# A minibinder against 6-carboxy-5,6,7,8-tetrahydropterin synthase

Target, the enzyme from Spirochaetes bacterium GWB1_48_6: MLSICKKFEFCYGHHLPHHEGKCFLHHGHNAILEIEVSGSDQLNETGSEAGMIIDFSRLKEIVKLEIIDKFDHQNLNDFFKNPTAETIVMWIKDQLMLKVDTFSDCGCYQTCLKRVRFYETPDSYAEWKKEIFS

Starting minibinder, 73 residues: NRRVRRFLNYPFENYTGRPLLYILERIAEQIVRTKDPEDREIYRELFRGVEEELRERGYADEAEEIKREFGLA

In silico complex, binder last:
Amino acid sequence: MLSICKKFEFCYGHHLPHHEGKCFLHHGHNAILEIEVSGSDQLNETGSEAGMIIDFSRLKEIVKLEIIDKFDHQNLNDFFKNPTAETIVMWIKDQLMLKVDTFSDCGCYQTCLKRVRFYETPDSYAEWKKEIFS
Amino acid sequence: NRRVRRFLNYPFENYTGRPLLYILERIAEQIVRTKDPEDREIYRELFRGVEEELRERGYADEAEEIKREFGLA
């Protein structure tokens, strides 16, 4: 099974000040998000994505719209009662799976979200991996 | 249906209203797009569960707007 992976960087914070100077809006964490997508072992034979599971630019667009634009420069306490890396990863997985997973006419995966990894710091991350198909 | 059922058991009590609204929007899109009637019914079950939670949390107007946007009223 072939896979592609793309890394995304964004900034999020602990605060959204209600009386703002410019400096306070950008004080936060630099997060790294890794997204892995896989597909069928069969090659694509037609279209602009022939020989590819998914176009990297399309994956970038999906993740930007569904995740990055929602989290960037936001206080994640507004999203999660307990914003642990694990909770963040599980929401990202749910949101992206509903957009990324596609199926062939036979019901097998055509594209499949395989892995979501979220780095809180350069040295620590939480990760979700999809179960092996059975 | 087996693929969708994994969402039914996910505990979303850690989410606030906004991330749940985003999830509801993606489920609504799947209800419209899915061709298999059995899979669509599973998405509808998932939709009802998330919608009920959102209504209990005071997001009924937002949930109705999503239903109207996707023609699910």

The site centred on a target helix carrying W91, D94, Q95, M97, L98 and K99, with F79, F80 and K81 alongside. The binder covered it with helix 1, helix 2 and the loop between them. All structures and binding effects were computed, and none was measured. Each step was applied to the baseline, the best design up to that point.

## Helix 2 against target W91 and L98

The first substitution, I27H, was predicted to weaken binding greatly. Binder I27, in helix 2, had rested against target L98, and with histidine the complex could not be modelled reliably. A polar ring probably made a poor neighbour for that leucine, though there were no new contacts to inspect.

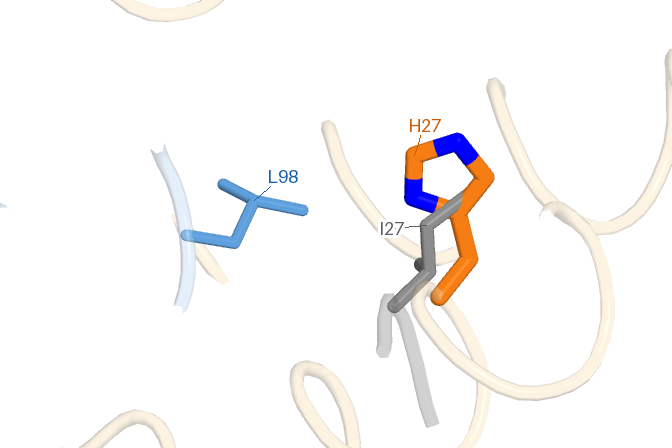
I27H beside target L98, with the old side chain gray, the new one orange and target residues blue. Each close-up shows one of several predicted models, with close polar atoms joined by dashes; the description keeps to bonds found in a majority of the models.

With I23T, one turn earlier, predicted affinity was lower. Binder I23 had lain against target W91, D94, Q95 and L98, whereas threonine only hydrogen-bonded to Q95. Binder Y15 also lost its bond to the backbone of target W91. The polar contact apparently could not replace the larger hydrophobic surface.

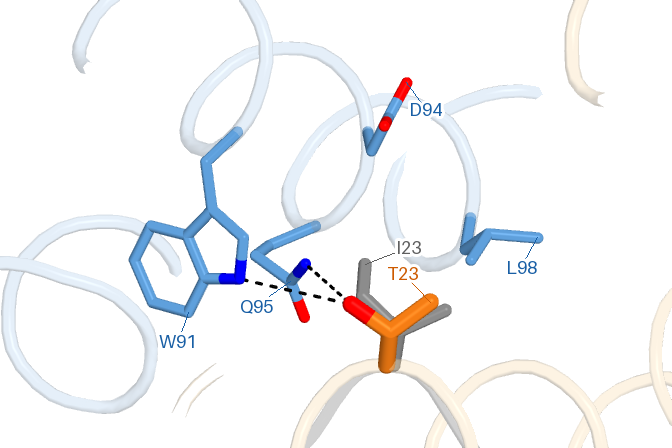
I23T with target W91, D94, Q95 and L98.

Together, P19A and Y22P were expected to enhance affinity, and they entered the baseline. Near the start of helix 2, alanine kept the contacts with target F79 and W91 and added F80. The new proline still touched target K70 and W91, but lacked the tyrosine's reach to F79. Binder I23 gained a backbone hydrogen bond to target Q95 and left L98. Moving the proline may have reseated the helix, but neither substitution was tested alone.

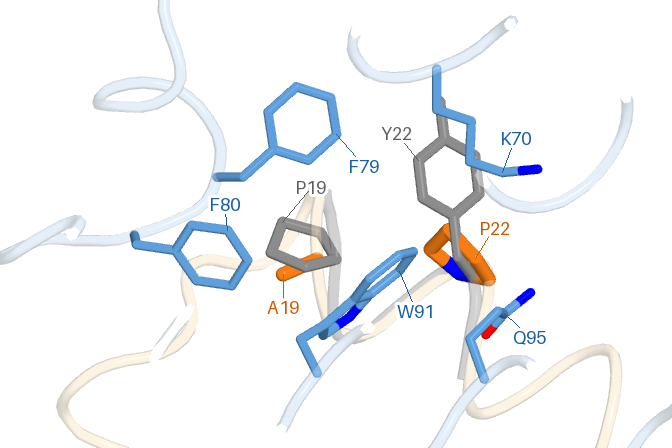
P19A and Y22P with target K70, F79, F80, W91 and Q95.

## The charged rim and the binder loop

Pairing E29Q in helix 2 with Y43I in helix 3 left predicted affinity much lower. Binder E29 had formed a salt bridge with target K99, which neutral glutamine only grazed. Binder Y43 had brushed target L98, while isoleucine made no lasting contact. Binder F7 and Y10 also lost packing on target M97 and M90, respectively. The missing charge pair was a plausible cause, but Y43I might also have disturbed the binder's fold.

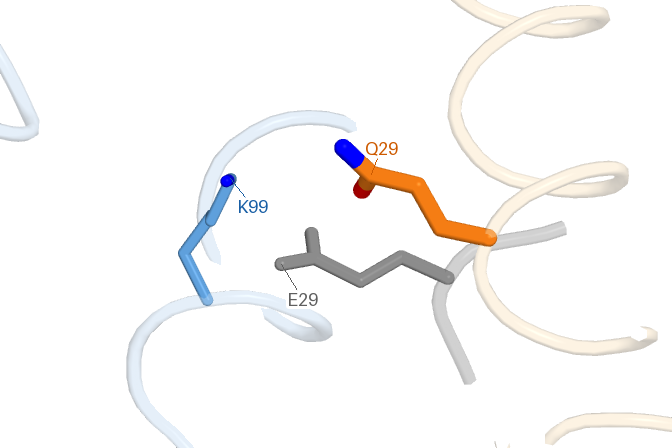
E29Q beside target K99.

The loop substitution E13V was expected to reduce affinity. Both residues hydrogen-bonded to target K81 through their own backbone, so the local contacts did not explain the drop. Farther away, binder R26 and I27 lost their packing on target K99 and L98, respectively.

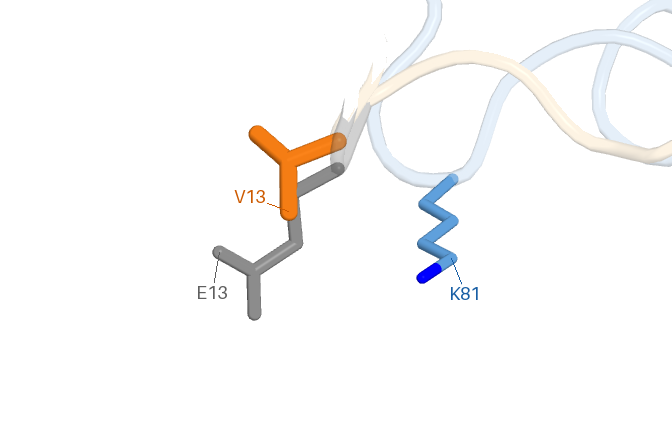
E13V beside target K81.

The next step combined Y15M and R26Y and was predicted to weaken binding sharply. In the loop, methionine kept the tyrosine's packing on target F80 and W91 but lost its hydrogen bond to D94. In helix 2, the new tyrosine still met target L98 but gave up the arginine's salt bridge to E66 and its packing on K99. Either lost polar link could have mattered.

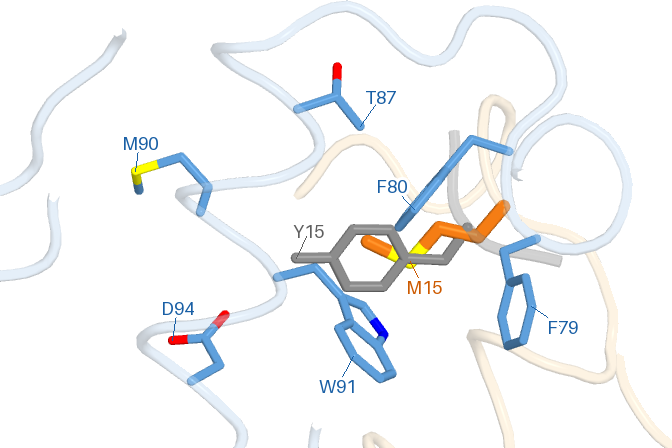
Y15M with target F80, W91, D94 and their neighbours.

## Around target D94 to D101

Predicted affinity fell with L8K and I23Y. Binder position 8, in the loop, made no lasting target contact as leucine or lysine. At position 23, tyrosine kept target D94 and reached L98, but no longer packed against W91 or Q95. Binder I27 also lost contact with target L98. The ring may have been too bulky, although the lysine could have contributed.

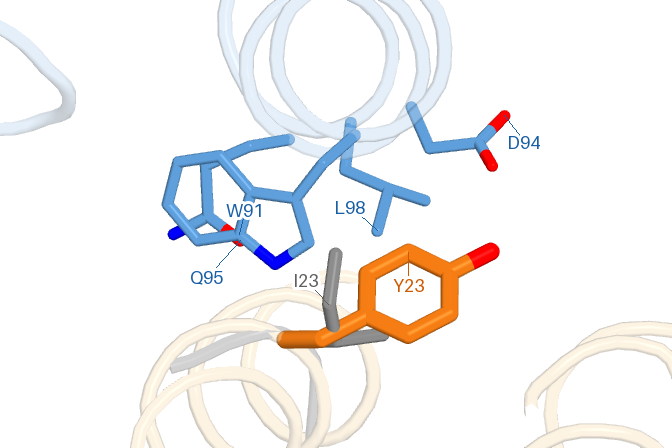
I23Y with target W91, D94, Q95 and L98.

On its own, L8Y was predicted to weaken binding. Unlike leucine, tyrosine skimmed target D94 and L98. Binder R26, Q30 and R33 gained contacts, but Y15 and I23 lost theirs with target D94, and I23 its backbone bond to target Q95. The larger residue seemed to shift the interface unfavourably.

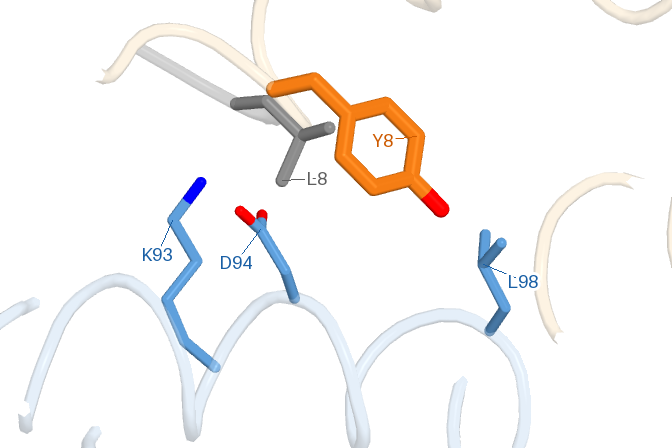
L8Y near target K93, D94 and L98.

With Q30R, predicted affinity was higher, and the substitution joined P19A and Y22P in the baseline. From helix 2, glutamine had hydrogen-bonded to the backbone of target L98. Arginine bonded to the backbones of M97, L98 and D101 and also lay against L98. Backbone carbonyls are exposed where a helix ends, so a long, positive hydrogen-bond donor probably suited this part of the target.

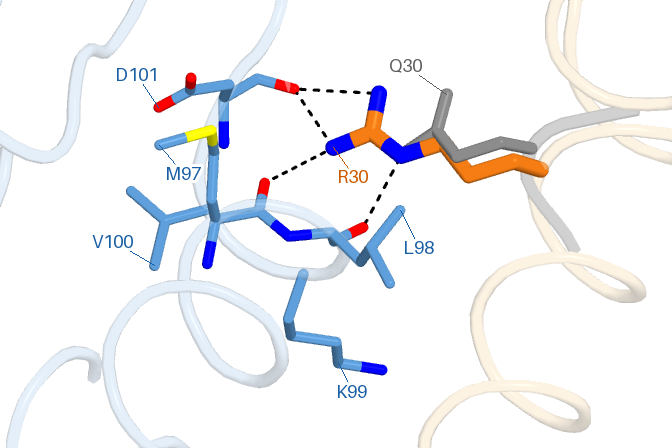
Q30R with target M97, L98, K99, V100 and D101.

## The surface around target F79 and W91

R18K, at the start of helix 2, left predicted affinity about the same and was not kept. Lysine preserved the packing against target D78 and F79 but lost the salt bridge to D78. That bridge seemed to add little, as is common for charge pairs exposed to water.

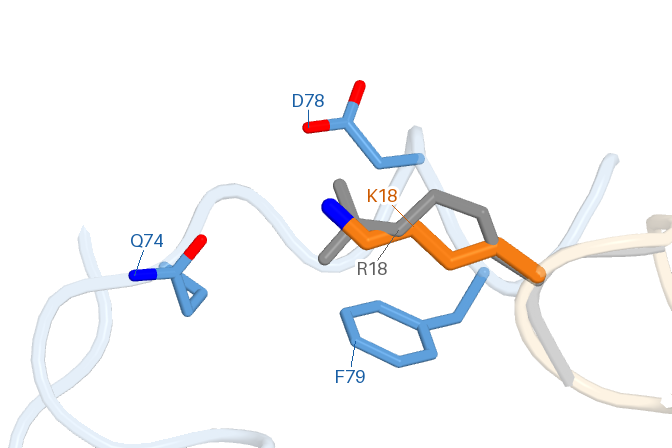
R18K with target Q74, D78 and F79.

For I23L, no real change in affinity was expected, so isoleucine stayed. Leucine reproduced the packing on target W91, D94 and Q95 and the backbone hydrogen bond to Q95. Set beside threonine and tyrosine, it suggested that a medium-sized aliphatic side chain mattered more than its exact branching.

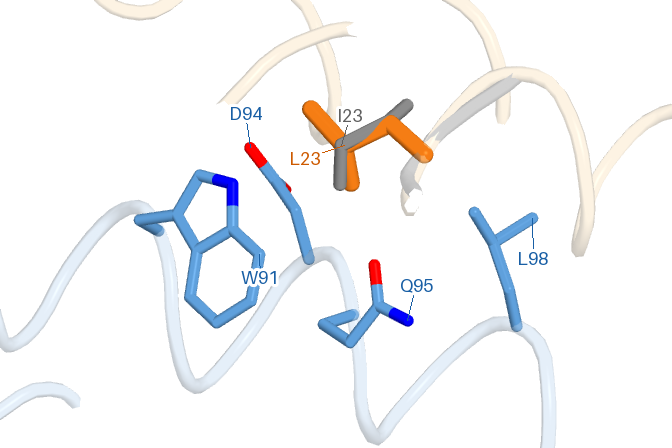
I23L with target W91, D94, Q95 and L98.

Combining F7W with I23L left predicted binding essentially unchanged, and the baseline stood. In helix 1, tryptophan added target D94 to the phenylalanine's contacts with M97 and L98, while leucine again matched isoleucine. Binder Y15 lost its hydrogen bonds to target W91 and D94, with no evident net cost.

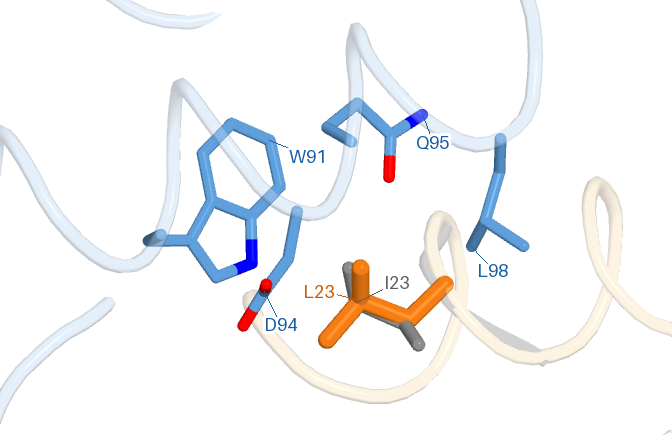
I23L, made here with F7W, among target W91, D94, Q95 and L98.

R18P with I23L was predicted neither to strengthen nor to weaken binding, and was not adopted. Proline kept the contact with target F79 but lost both the packing and the salt bridge at D78. Leucine behaved as before. This supported the inference that the charge at binder position 18 was dispensable.

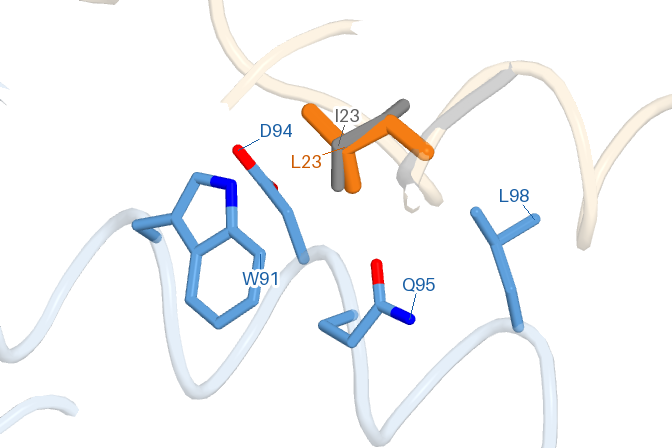
I23L, made here with R18P, among target W91, D94, Q95 and L98.

After Y15K and I27M, predicted affinity stayed level, and neither was carried forward. Lysine still lay against target F80 and W91, but lost the tyrosine's contact with T87 and its hydrogen bonds to W91 and D94. Methionine packed on target L98 as isoleucine had, consistent with a need for hydrophobicity there. New contacts from binder P22, I23 and R26 may have compensated. Even so, this tolerance at position 15 cast suspicion on R26Y in the earlier pairing with Y15M, without proving it responsible.

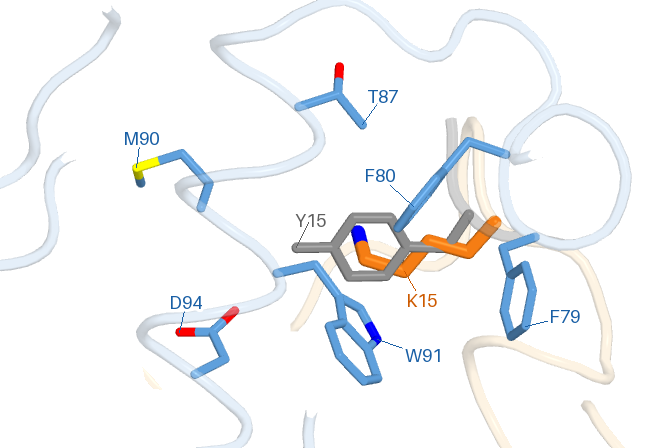
Y15K with target F80, T87, W91, D94 and their neighbours.

## Helix 1 and the back of helix 2

Tested alone, F7W had little effect on predicted affinity and was left out. Tryptophan retained the contacts with target M97 and L98 and extended to D101 and F103. Phenylalanine perhaps already covered the useful part of that patch.

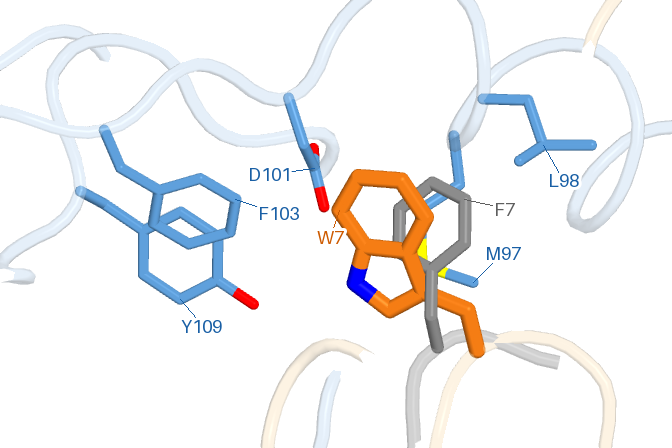
F7W with target M97, L98, D101, F103 and Y109.

L24F, in helix 2, was expected to leave affinity much as it was, and the baseline did not change. Neither side chain held a contact with the target, which probably explained the tolerance. Binder R3 lost its hydrogen bond to the backbone of target G107 without an apparent penalty.

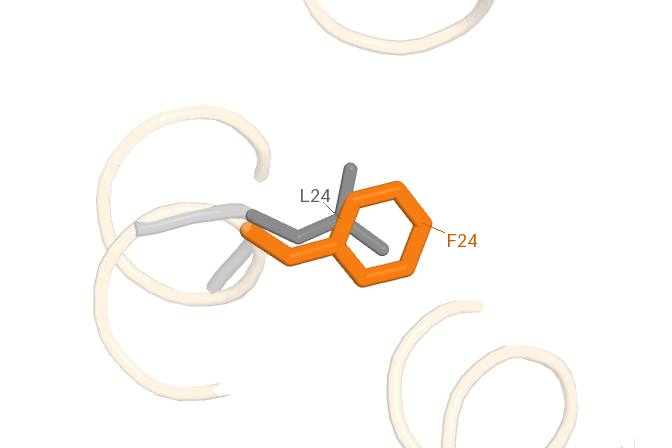
L24F, with no target residue close enough to be drawn.

## The complete interface

The best design carried P19A, Y22P and Q30R, and its predicted affinity was much higher than that of the starting binder. Its interface was modelled with confidence.

Final sequence: NRRVRRFLNYPFENYTGRALLPILERIAERIVRTKDPEDREIYRELFRGVEEELRERGYADEAEEIKREFGLA

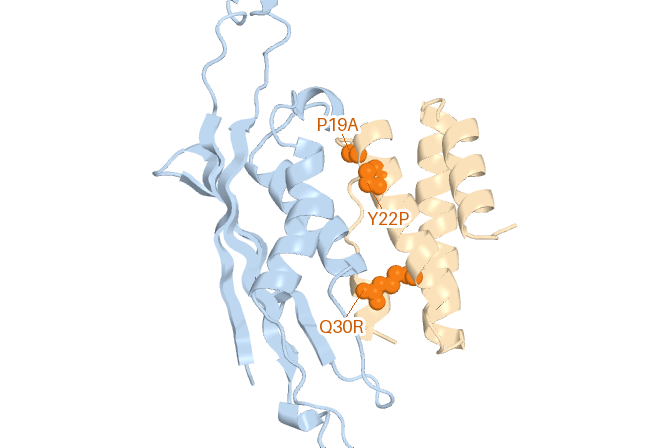
The final complex, with the target pale blue, the binder pale orange and the side chains that differ from the start as orange spheres.

The predictions favoured a hydrophobic centre on binder helix 2: isoleucine or leucine at position 23 against target W91, D94 and Q95, and a nonpolar residue at 27 against target L98. They favoured alanine at 19 with proline at 22 near target W91, and arginine at 30 to meet the backbone at the end of the target helix. Either phenylalanine or tryptophan served at binder position 7, over target M97 and L98.

In the binder loop, N14 and T16 paired with the backbones of target K81 and F79, though neither was varied. Every residue tried at binder position 15 was long enough to pack on target F80 and W91. Binder positions 18 and 24 tolerated the substitutions tried.

The predictions argued against histidine at binder position 27, threonine and probably tyrosine at 23, tyrosine at 8 and valine at 13. They also favoured keeping binder R26 and E29 opposite target E66 and K99, although the evidence for those salt bridges came only from paired substitutions.